Design review: an 80-residue minibinder against a MazG-like nucleotide pyrophosphohydrolase

The chemical problem here is a mixed surface. The target is the MazG-like nucleotide pyrophosphohydrolase family protein from Azomonas agilis, and the chosen site is mostly helical. Leucines, isoleucines and aromatic rings offer greasy area, while charged and hydroxyl-bearing side chains among them call for polar partners. A binder has to cover the first without stranding the second. Structures and outcomes alike are computed, not measured: each verdict reflects how a structure prediction model scored the interface, and whether any design really binds is unknown.

Target sequence: MSRLRELLVDLESIAPVFSTTPLTSEQTEHLKRVAQIADSYMGTLTTGVSAIGWCMAAAADNKDFGLDADELVSLSWLRWLLQELGSLTMVMNDLSRGAEDRLSLAKKGAAQ

Starting binder sequence: ASLLEFLLMKEKLEILKLFVKALDFLIKLLKKKADDDDDDDDDDDDEFDKSAIKKAKKAKKAALKELDQDSKIIKSVAKN

Co-folded model of the target and the binder:
Amino acid sequence: MSRLRELLVDLESIAPVFSTTPLTSEQTEHLKRVAQIADSYMGTLTTGVSAIGWCMAAAADNKDFGLDADELVSLSWLRWLLQELGSLTMVMNDLSRGAEDRLSLAKKGAAQ
Amino acid sequence: ASLLEFLLMKEKLEILKLFVKALDFLIKLLKKKADDDDDDDDDDDDEFDKSAIKKAKKAKKAALKELDQDSKIIKSVAKN
């Protein structure tokens, strides 16, 4: 969805600014919270994908049973949802790594 | 808090709601299949179906708990 891309654009706007300069205490707290939220979100996403995958495999293995039109539409929606969950997982991983990398660069600069 | 942090938390809440709805549909579908499967007794398939329903219910319970916890955090931020 477009929200996913908005989050990526927002991080890119922050990341180039932080690449060479020291971070304030507020900026450091912000990046730490972003990394924590992204990690938690990634855990939620992977749990959801696993649970949905198990259910869909059980449904597929459990015979050729007749799904009505509403159930087929709902199953199509679930396939789309799994694709979105996978994309969101990749974005959250990039967001978490980006925040941690920026924090690491600031720590090395301070140690100098 | 920053706009990015708020948007991330709000987005996570919406995904949790969609996840609960998806699991509710899947549990209902699997229960419907179990009722229709009276005439064919495959032992291996039965064990797999019970495992899938159990996993879905566990994931739904975890998602609802996380949704409650995150909702309290967001309400606290909004009050302040």
């Amino acid at each position: 969805m477009s929200r996913l891309r908005e989050l990526l654009v927002d991080l890119e706007s922050i990341a180039p600014v932080f690449s060479t300069t020291p971070l304030t205490s507020e900026q450091t707290e912000h990046l730490k919270r972003v990394a924590q939220i992204a990690d938690s979100y990634m855990g939620t996403l992977t749990t959801g994908v696993s649970a949905i995958g198990w259910c869909m495999a059980a449904a597929a293995d459990n015979k050729d049973f007749g799904l009505d039109a509403d159930e087929l539409v709902s199953l199509s929606w679930l396939r789309w949802l799994l694709q979105e969950l996978g994309s969101l997982t990749m974005v959250m991983n990039d967001l978490s790594r980006g925040a941690e990398d920026r924090l690491s660069l600031a720590k090395k600069g301070a140690a100098q | 808090a920053s706009l990015l942090e708020f948007l991330l938390m709000k987005e996570k809440l919406e995904i949790l709601k969609l996840f609960v709805k998806a699991l509710d549909f899947l549990i209902k579908l699997l229960k419907k299949k179990a009722d229709d499967d009276d005439d064919d007794d495959d032992d291996d398939d039965d064990e797999f179906d019970k495992s899938a329903i159990k996993k879905a219910k566990k994931a739904k319970k975890a998602a609802l708990k996380e949704l409650d916890q995150d909702s309290k955090i967001i309400k606290s931020v909004a009050k302040n």

The binder has two helices joined by an aspartate-rich loop. In the starting model the first helix makes most of the contacts. Its L4, L8, I15, L26 and L30 cover greasy target residues, E5 pairs with target R33, and K32 pairs with target E71. The second helix adds F48 and K55 against target W54. This design was the first parent, and a variant replaced the parent only when it was predicted to bind better.

1. The first variant combined K to M at position 12 with K to M at position 55. It was predicted to bind worse than the parent. In the parent, binder K12 on the first helix hydrogen-bonded to target S40 and lay against target Y41, while K55 on the second helix rested on target W54. The model gave the variant no dependable placement, so its contacts could not be compared. A likely factor is that methionine, being nonpolar, could not replace the hydrogen bond to S40, but the two changes were not separated.

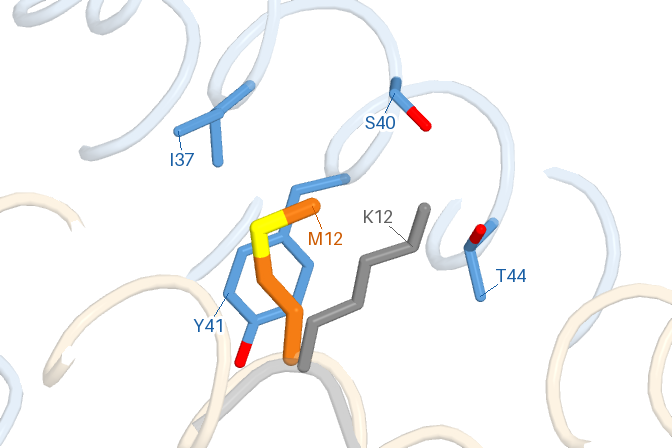
K to M at binder position 12, laid onto the earlier design's pose, with the old side chain gray, the new one orange and target I37, S40, Y41 and T44 blue. Dashes in these pictures mark polar contacts in a single prediction; only those that persist from model to model count as bonds in the text.

2. Next came L to G at position 8 and L to I at position 29, both on the first helix. The modelled interface deteriorated. Binder L8 had filled a greasy patch formed by target L7, I37, M92 and L95, whereas L29 had only light contact with target L67 and E71. Glycine has no side chain with which to cover that patch, which probably hurt, although the prediction was too uncertain to show what either new residue did.

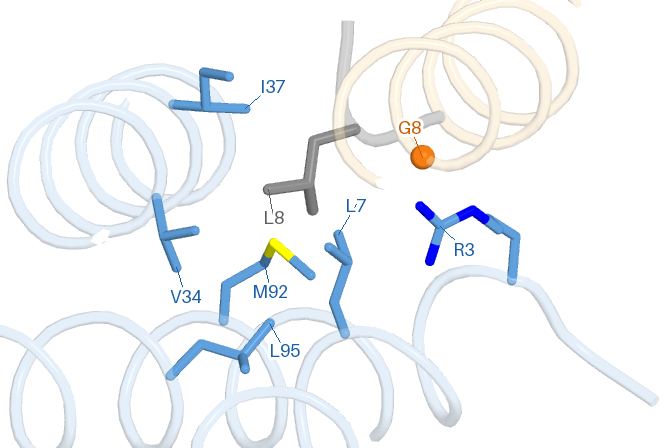
L to G at binder position 8, near target R3, L7, V34, I37, M92 and L95.

3. This variant carried L to A at position 4 and K to R at position 12. By the score it was inferior to the parent. Binder L4 had covered target L7 and V34, and K12 had bonded to S40 beside Y41. Alanine offers much less greasy surface than leucine, a plausible cause of the loss. Arginine kept the positive charge at position 12, but with no clear pose its effect stayed unknown.

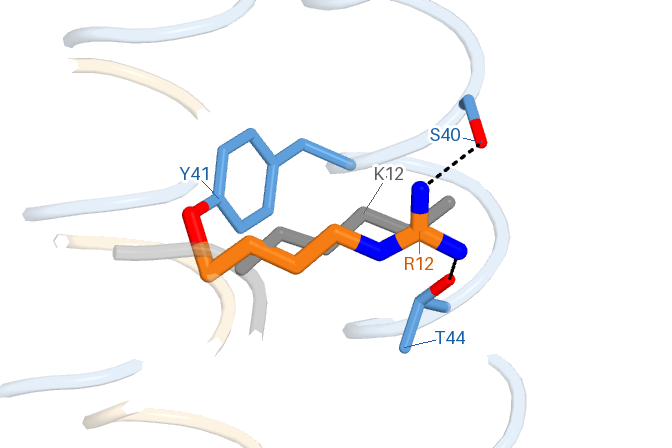
K to R at binder position 12, with target S40, Y41 and T44.

4. Here D became E at position 45, in the loop, and A became L at position 52, on the second helix. The variant was predicted to bind worse. Binder D45 had no lasting contact with the target, while A52 sat lightly beside target W54, C55 and A58. Leucine is bulkier than alanine and may have crowded that spot. The model did not settle on an arrangement that could confirm this.

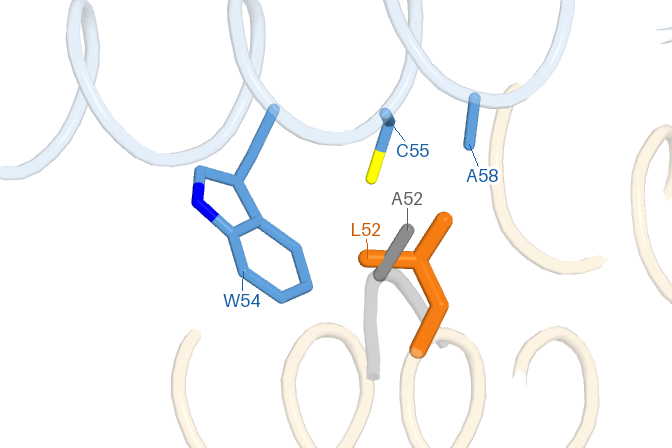
A to L at binder position 52, with target W54, C55 and A58.

5. The changes were L to V at position 7 and A to L at position 59. The score was about level with the parent's, so the parent stayed. Binder V7 still met target L7, as the leucine had. L59, on the second helix, made firmer contact with target A51 than the alanine had, and neighbouring A52 now rested on target W54. Against that, binder D49 lost its hydrogen bond to target N62. These gains and losses may have offset one another.

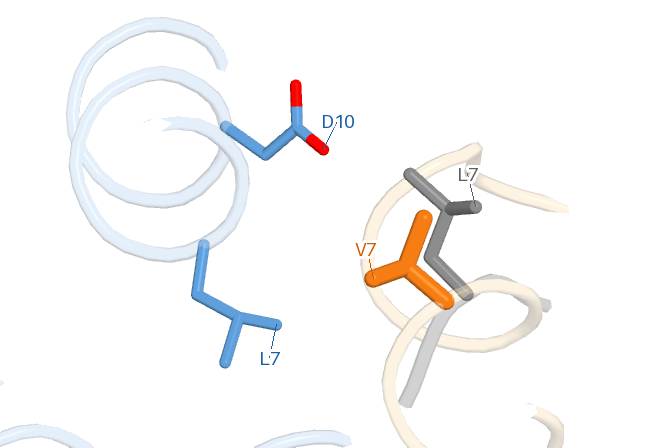
L to V at binder position 7, with target L7 and D10.

6. Three changes came together: S to P at position 2, L to G at position 8 and F to D at position 25. The result was a worse predicted interface than the parent's. Binder S2 had only brushed target H30, but L8 had covered L7, I37, M92 and L95, and F25 had lain against target E71 and S74. Aspartate put a negative charge near the negative E71, a likely source of repulsion. No clear pose emerged, and the share of each change is unknown.

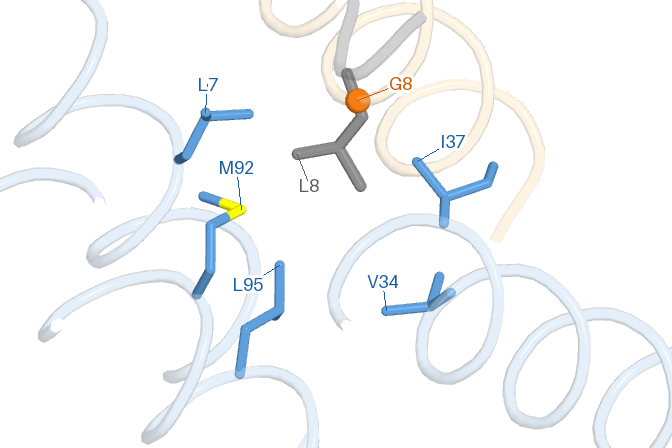
L to G at binder position 8, laid onto the earlier design's pose, with target L7, V34, I37, M92 and L95.

7. This variant had E to R at position 11, F to K at position 25 and D to G at position 45. It, too, scored below the parent. Binder E11 had formed a salt bridge with target R3, and its backbone had hydrogen-bonded to target Y41. Arginine there would set positive against positive, which may have contributed. At position 25 lysine replaced the aromatic contact with E71 and S74, and D45 had touched nothing steadily. The new contacts could not be read with any confidence.

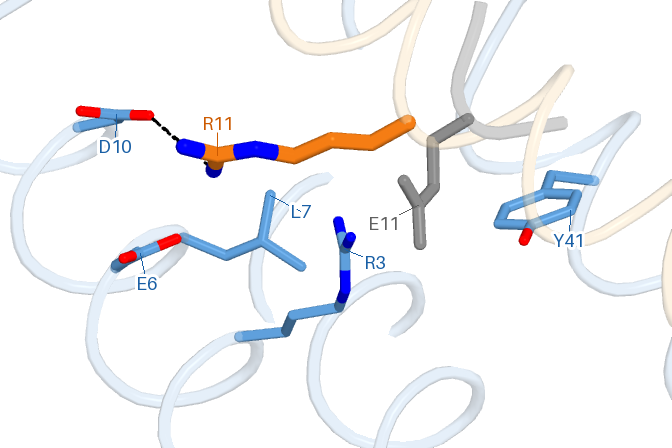
E to R at binder position 11, with target R3, E6, L7, D10 and Y41.

8. E to I at position 5 was paired with L to N at position 29. The modelled interface deteriorated relative to the parent. Binder E5 had paired its charge with target R33 while also touching H30 and I37; L29 had made only slight contact with L67 and E71. Isoleucine cannot form a salt bridge, so R33 probably lost its charged partner. The effect of the asparagine could not be told apart.

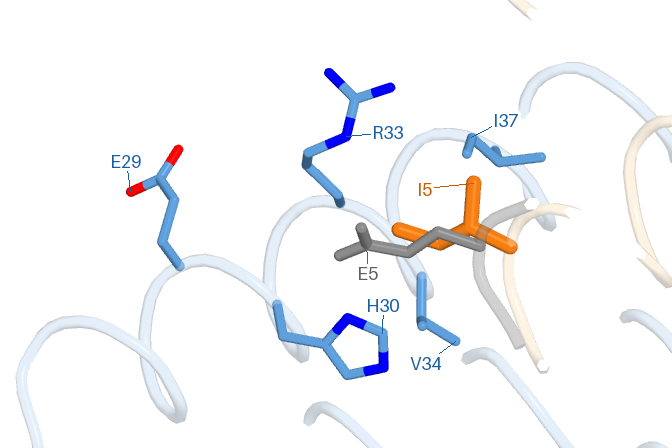
E to I at binder position 5, with target E29, H30, R33, V34 and I37.

9. The pair tried here was K to N at position 12 and A to L at position 59. The variant was predicted to bind worse. A to L at position 59 had come out level in its earlier pairing, which points suspicion at position 12 without proving it. Asparagine is polar but shorter than lysine, so it may not have reached both S40 and Y41 as K12 did. The model offered no firm placement to check this.

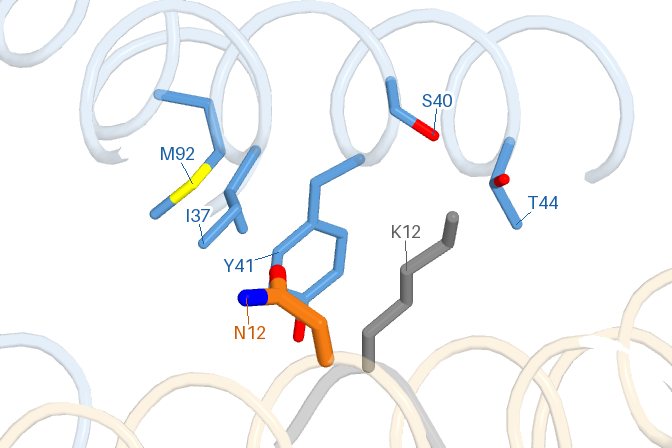
K to N at binder position 12, laid onto the earlier design's pose, with target I37, S40, Y41, T44 and M92.

10. Position 12 changed again, from K to Q, alongside K to R at position 32. By the score this was inferior to the parent. Glutamine is also shorter than lysine, and may have served S40 and Y41 less well. Binder K32 had formed a salt bridge with target E71, and arginine kept the positive charge needed for one. Whether it did so is unclear, because the predicted pose was unreliable.

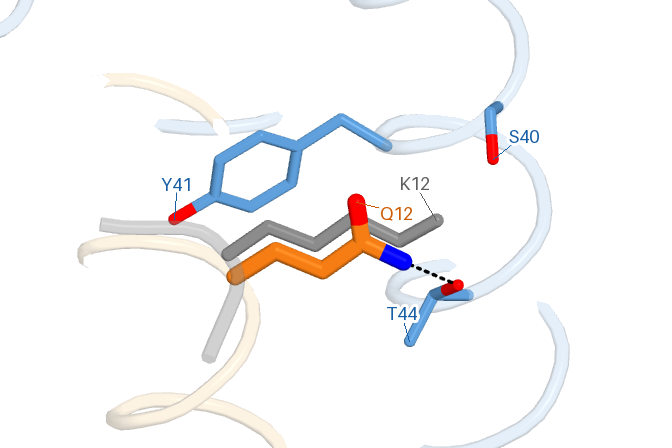
K to Q at binder position 12, with target S40, Y41 and T44.

11. F to H at position 19 was combined with L to P at position 29. The modelled interface was worse than the parent's. Binder F19 had rested on target G48, A51 and I52, and L29 had lain lightly near L67 and E71. Proline disrupts the regular bonding of a helix, and position 29 is within the long first helix, so this change alone could have been damaging. The more polar histidine was therefore not fairly tested.

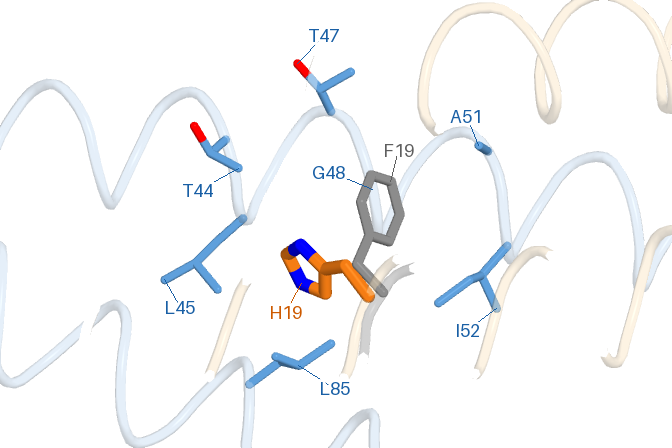
F to H at binder position 19, with target T44, L45, T47, G48, A51, I52 and L85.

12. This variant joined S to A at position 2, E to N at position 11 and K to R at position 33. Its score was nearly unchanged, and the parent was kept. Binder A2 stayed near H30 as S2 had. N11 gave up the salt bridge with R3 but kept its backbone hydrogen bond to Y41 and added one from its side chain. R33 moved its side-chain bond from the backbone of target A59 to that of D64, and lay against F65. The new polar contacts may have made up for the lost charge pair.

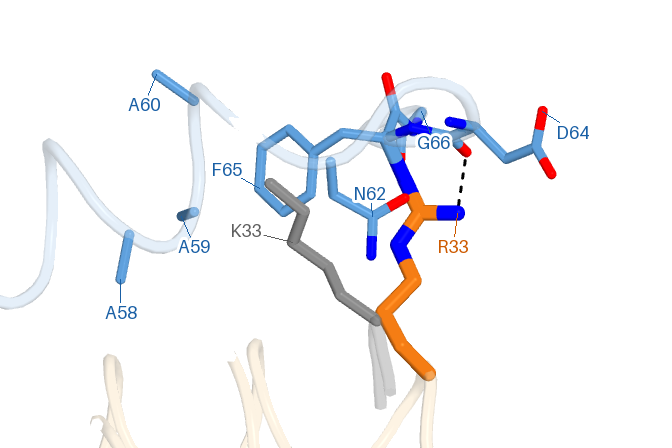
K to R at binder position 33, with target A58, A59, A60, N62, D64, F65 and G66.

13. Here E became G at position 11 and K became Q at position 33. The variant was predicted to bind better, and both changes were carried forward in a new parent. Binder G11 lost the salt bridge with R3 but kept the backbone hydrogen bond to Y41. Q33 reproduced what K33 had done, bonding to the backbone of A59 and touching A59 and N62. Elsewhere I15 gained L85, while L8 lost L7 and D49 lost its bond to N62. These contacts do not explain the improvement.

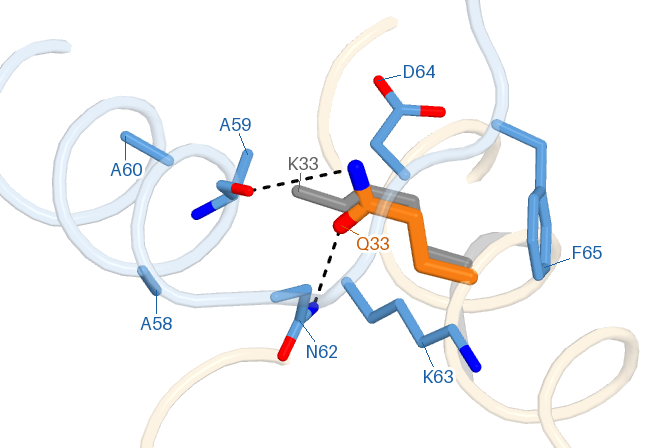
K to Q at binder position 33, with target A58, A59, A60, N62, K63, D64 and F65.

14. Built on that parent, the next variant had A to G at position 1 and F to Y at position 25. The modelled interface deteriorated. Binder G1 stayed in light contact with H30, as A1 had been. F25 had lain against E71, S74 and L75; Y25 kept S74, picked up L78 and lost the other two. Binder A52 gained W54, evidently without compensating. Tyrosine's added hydroxyl may suit this spot less well than a plain aromatic ring.

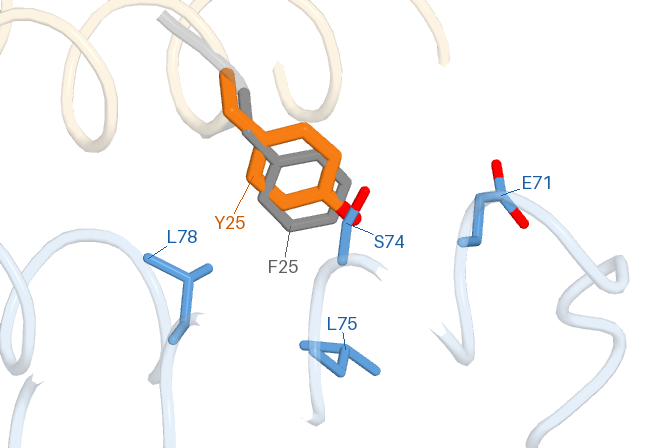
F to Y at binder position 25, with target E71, S74, L75 and L78.

15. The two changes were F to L at position 19 and A to F at position 63. The variant was far superior to its parent by the score, and both were carried forward. Binder F19 had touched T44, L45, G48, I52 and L85; the smaller L19 kept only G48 and L85. On the second helix, A63 had reached nothing steadily, while F63 lay against T44, T47 and G48. The likely gain is the added aromatic surface at 63, though the changes were not tested apart.

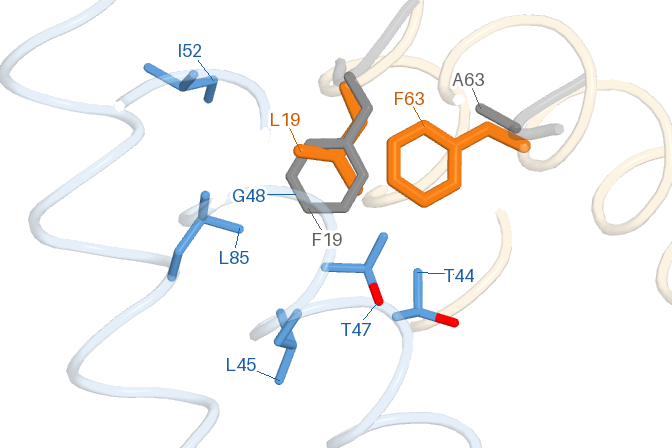
F to L at binder position 19 and A to F at position 63, with target T44, L45, T47, G48, I52 and L85.

16. Q to N at position 33, D to Y at position 49 and S to K at position 51 were made together. The modelled interface improved again, and all three joined the parent. Binder N33 hydrogen-bonded through its backbone to N62 and through its side chain to the backbone of G66, and it touched F65 in place of A59. K51 now rested on W54, while Y49 remained only close to A58. L29 gained F65 and L67, L30 gained F65, and F25 lost L75. The fuller contact around F65 may have helped, but no single change can be credited.

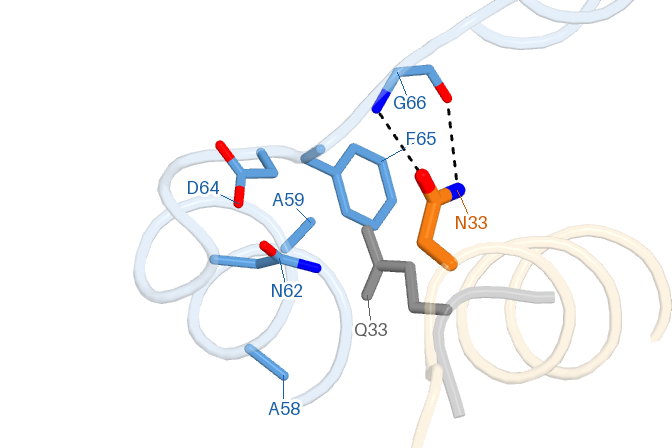
Q to N at binder position 33, with target A58, A59, N62, D64, F65 and G66.

17. On this parent, K to L at position 12 was joined by L to V at position 30. The variant was predicted to bind far worse. Binder L12 stayed on Y41 and gained L88 and M92, but the hydrogen bond to S40 was gone. V30 kept C55 and A58 and lost A59 and F65, as expected of a smaller side chain. Binder L4 lost V34, and both E5 and L8 lost I37. New contacts made by L19, N33 and A52 did not offset this.

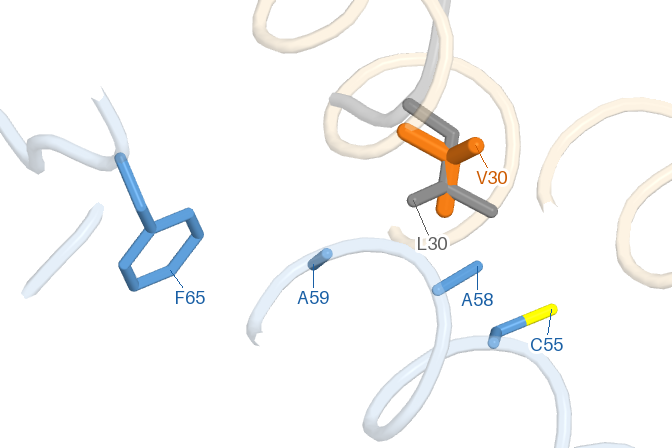
L to V at binder position 30, with target C55, A58, A59 and F65.

18. K to L at position 12 returned, this time with L to D at position 4. Again the variant was far inferior to the parent by the score. Binder L12 made the same exchange, gaining L88 and M92 for S40. L4 had lain against D10 and V34, whereas D4 held no steady contact; a charged side chain is a poor cover for V34. S2 lost H30, and E5 and L8 again lost I37. Scattered gains, including a hydrogen bond from binder D70 to Y41, did not make up for it.

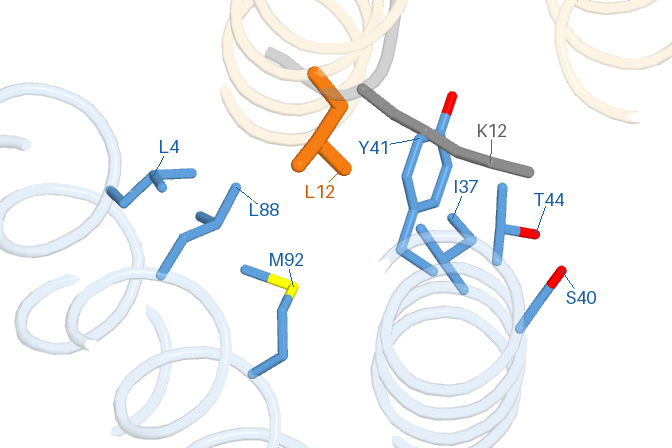
K to L at binder position 12, with target L4, I37, S40, Y41, T44, L88 and M92.

The best design overall was the variant from paragraph 16, predicted to bind far better than the starting design. It differs at six positions: G11, L19, N33, Y49, K51 and F63.

Final binder sequence: ASLLEFLLMKGKLEILKLLVKALDFLIKLLKKNADDDDDDDDDDDDEFYKKAIKKAKKAKKAFLKELDQDSKIIKSVAKN

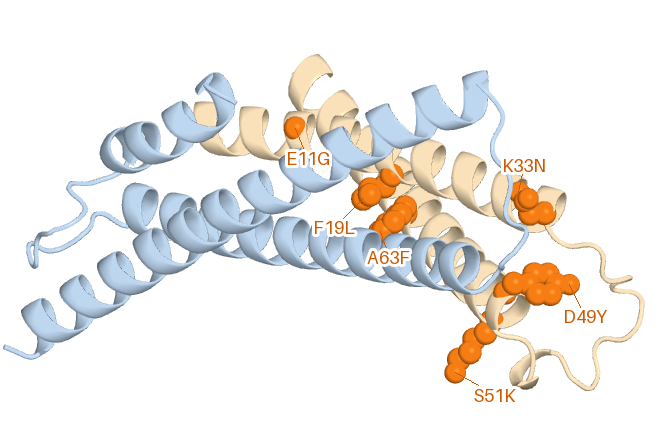
The whole final complex, with the target pale blue, the binder pale orange and the side chains that differ from the start shown as orange spheres.

What this target wants, as far as the predictions favor anything, is a greasy first helix with a few well-placed polar residues. Leucine is favored at binder positions 4 and 8, facing V34, I37, M92 and L95; every variant with alanine or aspartate at 4, or glycine at 8, scored worse, always alongside other changes. Position 30 favors leucine over the smaller valine, with the same caution.

Position 12 favors lysine, which both bonds to S40 and lies on Y41. Methionine, arginine, asparagine, glutamine and leucine all appeared in worse variants, though never alone. Position 5 favors glutamate to pair with R33. By contrast, the salt bridge from position 11 to R3 seems dispensable: glycine and asparagine were tolerated within their combinations, while arginine appeared in a worse one.

Position 25 favors phenylalanine over aspartate, lysine or tyrosine. Position 33 accepts several polar side chains that can bond to the target's backbone between A59 and G66, and asparagine is in the best design. On the second helix, an aromatic residue at 63 beside T44, T47 and G48 is favored together with leucine at 19, and lysine at 51 can join F48 and K55 around W54.

The things to avoid are charge or lost bulk where the helix covers greasy residues, proline within that helix, and giving up the bond to S40 for more greasy contact. Since nearly all of this rests on combined changes, testing them singly would be the most useful next step.